# Designing a minibinder for a response regulator domain

A phenylalanine on one of the target's helices marks this binding site, with aliphatic and charged side chains around it. The target is a response regulatory domain-containing protein from Rhodospirillales, possibly just one domain of it.

Target sequence: MATLLLIEDDLMVRATLRQILERAGHVVIEADHGGEGLSKLEQQHIDLMITDIIMPEKEGIETIIEARRRHPQLPIMAISGGGRTRNMDFLEVARQAGADSTMAKPLRAQQLVDEIDQLLRA

The binder has 65 residues and meets the site with two helices.

Starting design: DRQLFAILMALLRLIIRYARRIARRARDEDEDEGEEEEEEDREQLRFLMRLFRRIFRRYIREAAQ

Predicted complex (target, then binder):
């Protein structure tokens, strides 16, 4: 049981992910861009942050950098959408920025839940 | 901060990879088949270069402190 910060600008994707995570027993705090996400990270207790790294304002990688600097121990999962090369290429950048795990869209519900549970145990 | 430098190096490797892919498609001359993928590669390259510029500015600013 954990409080998860979900940063995703696509309303339908965000709603789908929220439902998956809430059914798994987690509390979900939503944000639609990196700035909102960082503000919520400062306003309340967050056990794990999930962020899309490809967003219109290019805030995903920079959000990870800031979150890691302010919260060295916070588990961070990066998700990326689209293409075959996009997954591999951007995942390394996300790891260098401080992400502990990365997953590609489309996300499988059980895989997402399992990976989050692993990060929370670490 | 060595983290920003590592990020810049990863971005540079990606920029070079995408630039090489675009150059190879221009030489291979199958323009009809590669048109959609070439546009995707160009979009990715533009995104990577903008991100590189932002991270580089941050790196320089912090190094001057």
């Amino acid at each position: 049981m954990a409080t998860l910060l979900l940063i995703e600008d696509d309303l339908m994707v965000r709603a789908t992910l929220r439902q998956i995570l809430e059914r798994a027993g987690h509390v979900v705090i939503e944000a639609d861009h990196g700035g909102e996400g960082l503000s919520k990270l400062e306003q309340q207790h967050i056990d794990l942050m999930i962020t899309d790294i490809i967003m219109p304002e290019k805030e995903g990688i920079e959000t990870i950098i800031e979150a890691r600097r302010r919260h060295p121990q916070l588990p961070i999962m990066a998700i990326s959408g689209g293409g075959r090369t996009r997954n591999m290429d951007f995942l390394e950048v996300a790891r260098q920025a401080g992400a502990d795990s990365t997953m590609a869209k489309p996300l499988r519900a059980q895989q997402l839940v399992d990976e989050i549970d692993q990060l929370l145990r670490a | 901060d060595r983290q920003l430098f590592a990020i810049l190096m990863a971005l540079l490797r990606l920029i070079i990879r995408y630039a090489r892919r675009i150059a190879r498609r221009a030489r291979d001359e199958d323009e009809d088949e590669g048109e959609e993928e070439e546009e995707e590669d160009r979009e990715q390259l533009r995104f990577l270069m903008r991100l590189f510029r932002r991270i580089f500015r941050r790196y320089i600013r912090e190094a001057a402190q």

All structures and all judgments about binding here come from computation, not experiment. Each variant is built on the best design so far, the current lead, and compared with it. Edits always refer to binder residues.

## 1. What does L48→F do?

The binder's L48, on helix 2, rests against that phenylalanine, the target's F90.

Result: The variant scores above the starting design and becomes the current lead. F48 keeps the contact, and an aromatic ring may suit F90 better. The binder's A10 also gains the target's V93, though its Y18 loses a hydrogen bond to the target's D89.

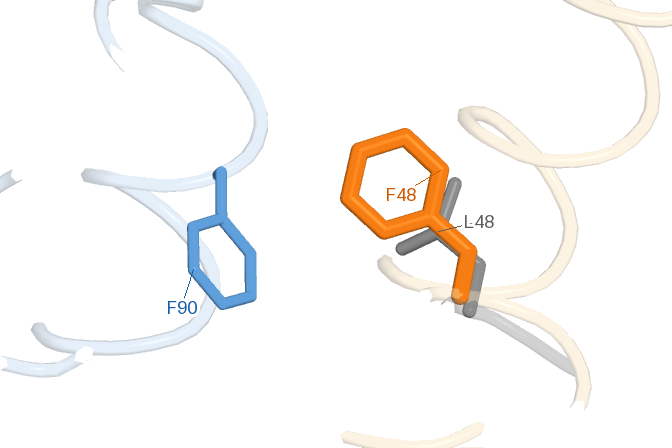
The L48→F edit beside the target's F90, with the old side chain gray, the new one orange and target residues blue. Dashes in these pictures mark polar contacts in a single prediction; the text goes by what most predictions agree on, which may be fewer bonds.

## 2. How do A10→V and E43→V fare?

On helix 1, A10 touches the target's V93. E43, on helix 2, has no lasting partner on the target.

Result: The variant ranks about level, so the current lead stays. V10 trades the target's V93 for E92 and Q96, perhaps an even exchange, while V43 stays clear.

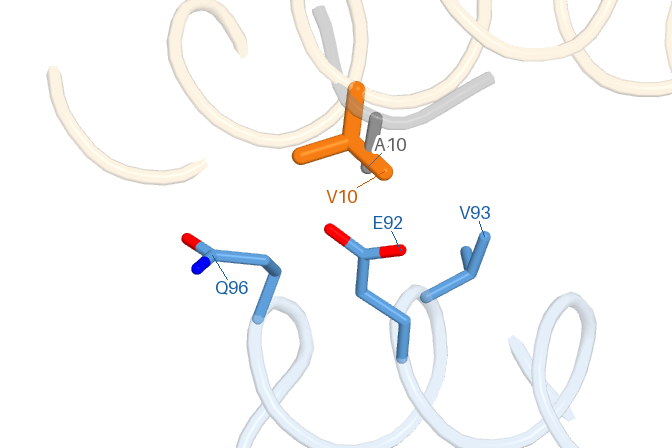
A10→V with the target's E92, V93 and Q96.

## 3. What follows from A10→D, R17→K and Y18→R?

All three lie on helix 1. A10 meets the target's V93, R17 forms a salt bridge with its D89, and Y18 grazes its N87.

Result: The variant underperforms in silico and is dropped. R18 takes over the bridge to D89, which K17 scarcely reaches. D10 sits near the target's E92, so repulsion between acids may contribute.

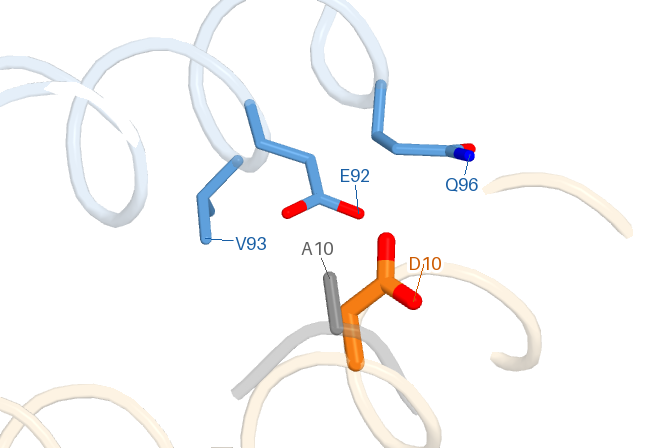
A10→D with the target's E92, V93 and Q96.

## 4. What about L4→E, A6→S and R17→L?

Along helix 1, L4 lies against the target's I65, A6 touches its Q96, and R17 pairs with its D89.

Result: These edits are predicted to impair binding and are not kept. E4 finds a salt bridge with the target's R69 and S6 still meets Q96, but the I65 contact and the D89 bridge disappear. Either loss could outweigh the gain.

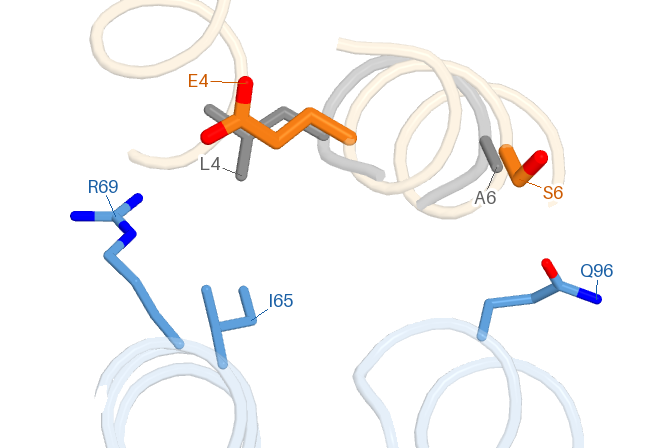
L4→E and A6→S with the target's I65, R69 and Q96.

## 5. What does L4→K do alone?

This edit places a positive charge where leucine covers the target's I65.

Result: The variant scores far below the current lead and is dropped. No reliable bound arrangement emerges, so contacts cannot be read. Lysine may be a poor partner for the oily I65 and may repel the target's nearby R69.

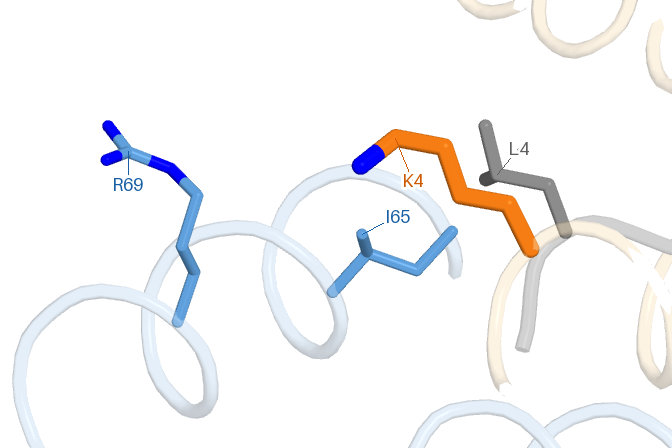
L4→K with the target's I65 and R69.

## 6. How does Q3→K compare?

Near the start of helix 1, Q3 hydrogen-bonds to the target's R69 and the backbone of its A97.

Result: The variant ranks lower and is set aside. K3 only brushes the target's R68, Q96 and A97, apparently giving up the hydrogen bonds for little in return.

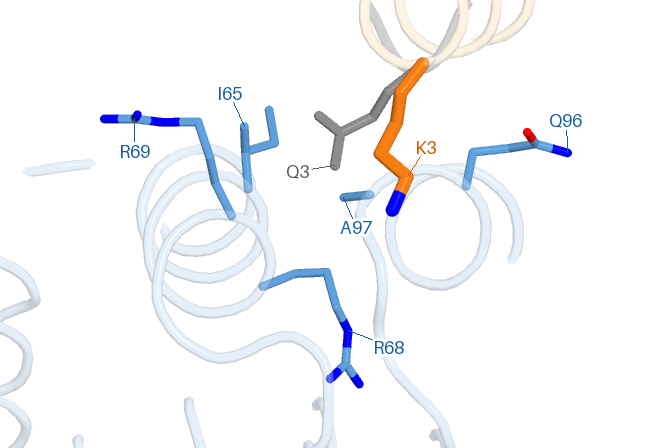
Q3→K with the target's R68, R69, Q96 and A97.

## 7. What happens with A6→S, R54→I and E62→D?

A6 touches the target's Q96. On helix 2, R54 forms salt bridges with the target's E59 and E62, and the binder's own E62 pairs with the target's R69.

Result: The variant is inferior by the score and is dropped. D62 keeps its bridge, S6 hardly reaches Q96, and I54 touches the target's E62 without offering a charge. Losing the arginine's bridges is a plausible cause, though not an isolated one.

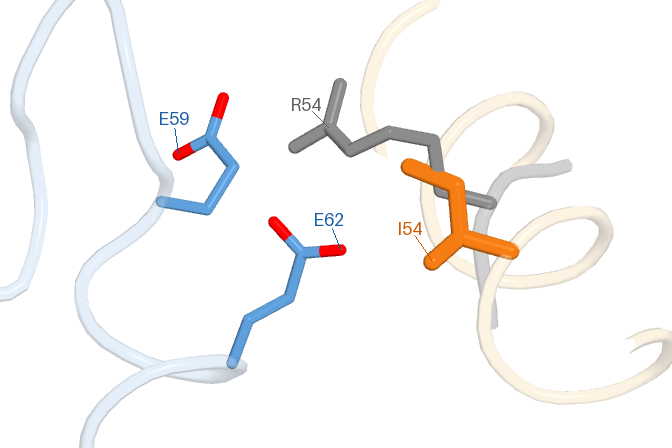
R54→I with the target's E59 and E62.

## 8. Where do Q3→R and A10→L rank?

Q3 hydrogen-bonds to the target's R69 and A97, while the small A10 touches its V93.

Result: The variant outperforms the current lead in silico and replaces it. The binder shifts, with R3 against A97 and L10 spanning the target's E92 and V93. Its Y18 regains the hydrogen bond to the target's D89, while its E62 loses the target's R69. Leucine's greater reach may help, but the edits share the credit.

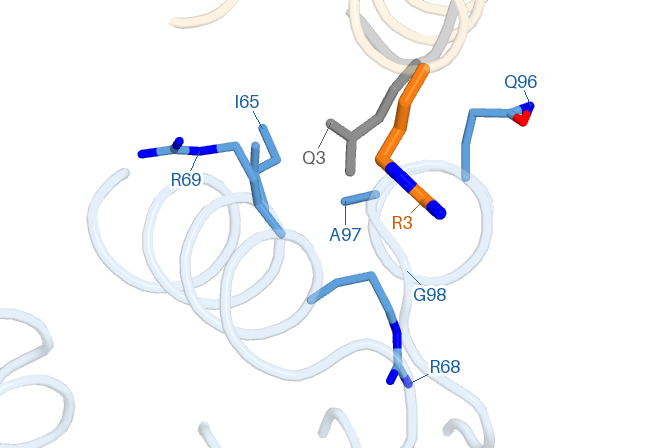
Q3→R with the target's I65, R68, R69, Q96 and A97.

## 9. What comes of L14→F, R17→K and Q44→D?

On helix 1, L14 touches the target's D89 and R17 pairs with it. On helix 2, Q44 lies against the target's R86 and F90.

Result: The combination is predicted to improve binding and becomes the current lead. K17 preserves the salt bridge, and D44 still touches F90. F14 spreads across the target's D89, E92 and V93, and this wider coverage may be part of the gain.

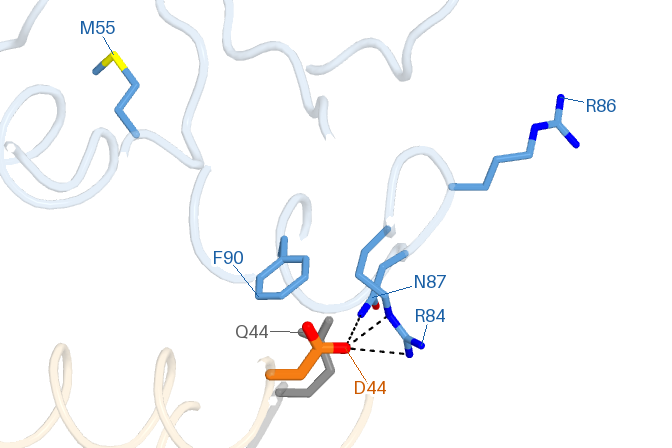
Q44→D with the target's R84, R86, N87 and F90.

## 10. How do D1→S, F47→W and Y59→L fare?

F47, on helix 2, meets the target's F90. Neither D1, at the chain's start, nor Y59, on helix 2, holds a target contact.

Result: This variant is superior by the score, and all three edits carry forward. W47 reaches the target's I54 and I61 as well as F90. Since S1 and L59 remain without partners, the larger ring is the likeliest contributor.

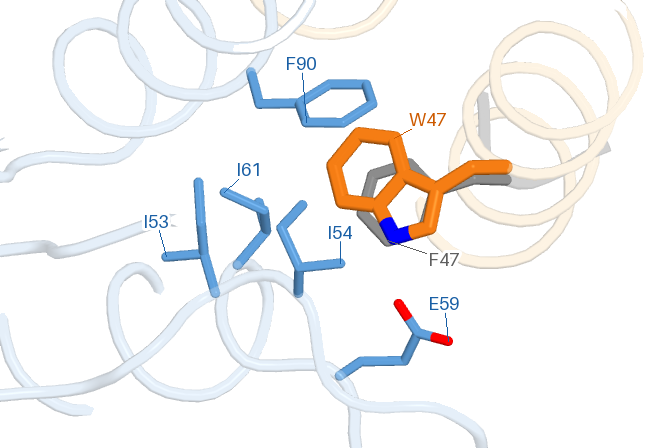
F47→W with the target's I54, I61 and F90.

## 11. What about F14→Y, E40→G and F48→Y?

F14 covers the target's D89, E92 and V93, and F48 meets its F90. E40, on helix 2, forms salt bridges with the target's R84 and R86.

Result: The variant scores below the current lead and is dropped. Both tyrosines keep the existing contacts, and Y14 adds a hydrogen bond to E92, but G40 loses the bridges. Glycine may also loosen the helix, or the hydroxyls may sit poorly near hydrophobic surface.

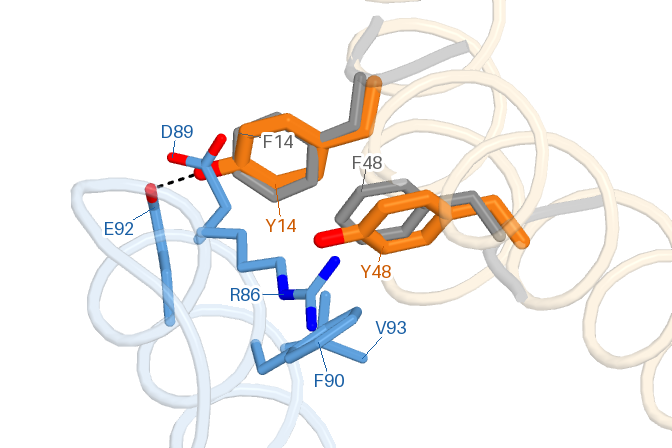
F14→Y and F48→Y with the target's D89, F90, E92 and V93.

## 12. What does Y18→F do?

The edit removes the hydroxyl from Y18, which hydrogen-bonds to the target's D89.

Result: The variant ranks lower, and tyrosine stays. F18 leans on the target's R86 instead. As this is the only edit, the lost hydrogen bond is a likely explanation.

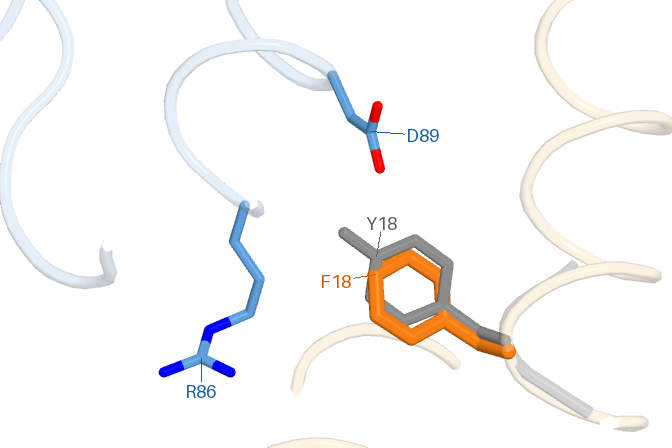
Y18→F with the target's R86 and D89.

## 13. How do A6→N, F52→Y and R58→M compare?

A6 touches the target's Q96, and F52, on helix 2, has no regular target contact. Further along, R58 pairs with the target's E66 but sits near its positive R69.

Result: Predicted binding is essentially unchanged, and the current lead stays. N6 still meets Q96, Y52 stays clear, and M58 rests on the target's I65. Losing an attraction and a repulsion together may roughly cancel.

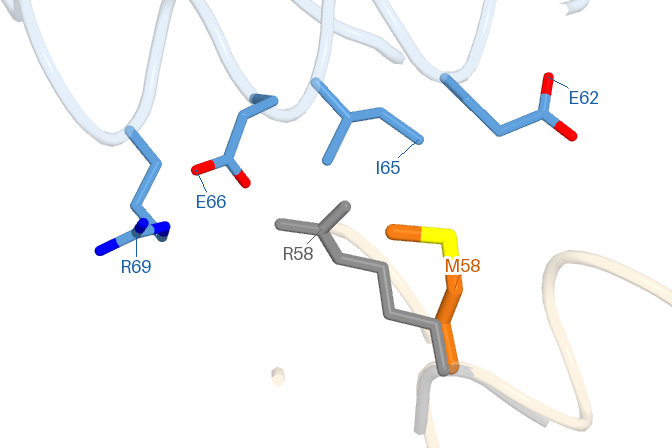
R58→M with the target's E62, I65, E66 and R69.

## 14. What happens with M9→A and R58→M?

M9, on helix 1, has no lasting target contact. R58 lies near the target's oppositely charged E66 and R69.

Result: The variant scores about the same and is not adopted. A9 has no partner, and M58 only skims the target's E62 and I65. Again, the arginine seems to offer little net benefit.

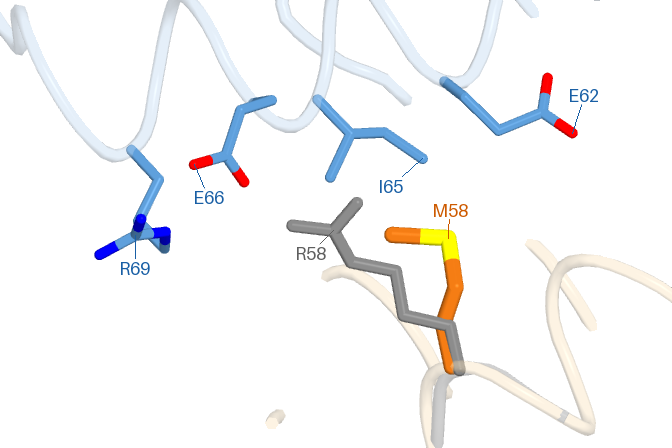
R58→M with the target's E62, I65, E66 and R69.

## 15. Where does E40→D rank?

This shortens the acid that pairs with the target's R84 and R86.

Result: It ranks roughly level, leaving the current lead in place. D40 merely grazes R84, so those bridges seem dispensable while an acid remains nearby. Their loss alone may not explain variant 11.

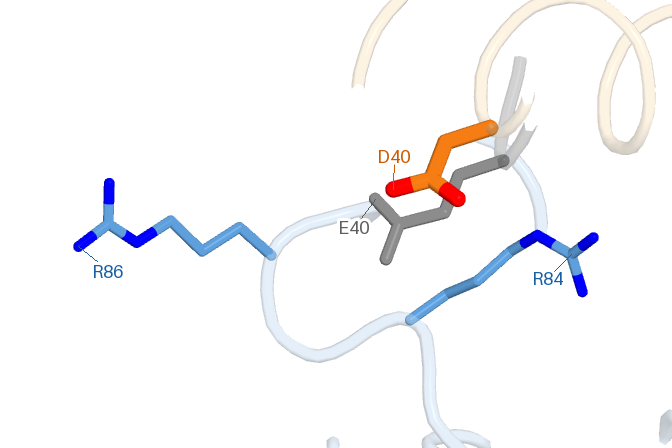
E40→D with the target's R84 and R86.

## 16. What follows from L51→N and R58→M?

On helix 2, L51 rests against the target's I61, and R58 pairs with its E66.

Result: The variant ranks far lower and is dropped, with no dependable model of the complex. Because R58→M was tolerated twice, suspicion falls on placing polar asparagine against the hydrophobic I61.

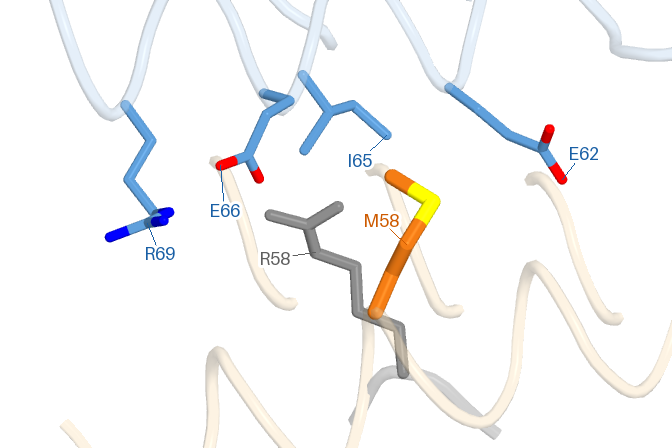
R58→M with the target's E62, I65, E66 and R69.

## 17. How do K17→H, E37→D and L51→I fare?

K17 forms a salt bridge with the target's D89, and L51 meets its I61. E37, on helix 2, has no stable target partner.

Result: The variant underperforms in silico and is not kept. The new isoleucine still touches I61 and D37 stays clear, but H17 loses D89. Histidine is shorter than lysine and mostly uncharged, which may account for the drop.

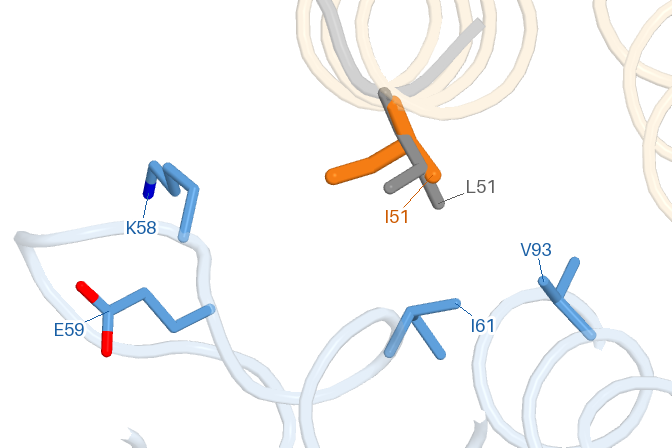
L51→I with the target's K58, E59, I61 and V93.

## 18. What does L51→V do?

A smaller hydrophobic residue replaces the leucine against the target's I61.

Result: The variant is comparable by the score, so the current lead stays. V51 keeps I61, while the binder's W47 gains the target's I53 and its F48 gains the target's D89. Hydrophobic character seems to matter more here than exact size.

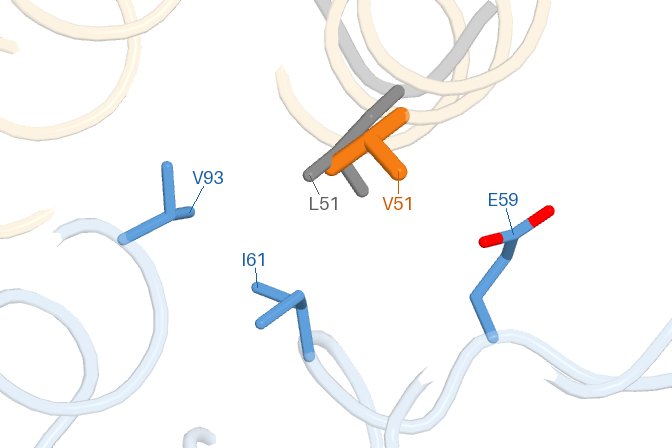
L51→V with the target's E59, I61 and V93.

## What this target wants

The best design is variant 10, which scores far above the start and has a confidently predicted interface. It carries D1→S, Q3→R, A10→L, L14→F, R17→K, Q44→D, F47→W, L48→F and Y59→L.

Final design: SRRLFAILMLLLRFIIKYARRIARRARDEDEDEGEEEEEEDREDLRWFMRLFRRIFRRLIREAAQ

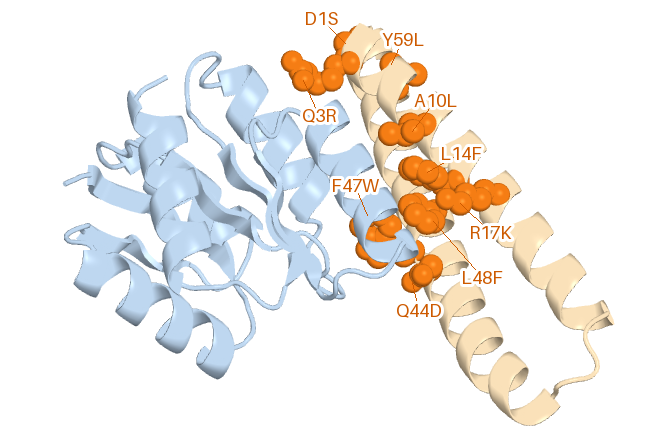
The final complex, with the target pale blue, the binder pale orange and side chains that differ from the start as orange spheres.

The predictions favor a hydrophobic center. On helix 2, that means aromatic W47 and F48 against the target's F90, and leucine or valine at 51 against its I61. On helix 1, L4, I7, L10, L11 and F14 cover the target surface running from I65 and A97 to V93, although the gains at 10, 14 and 47 all came alongside other edits.

At the rim, the predictions favor lysine or arginine at binder position 17 and tyrosine at 18, both facing the target's D89, and probably arginine at 54 facing its E62. Binder position 40 accepts either acid, and 58 tolerates methionine.

They disfavor charge at binder position 4, lysine at 3, phenylalanine at 18, and probably an acid at 10 or a polar side chain at 51. In these models, a new salt bridge or hydrogen bond does not reliably repay the contacts lost along with it.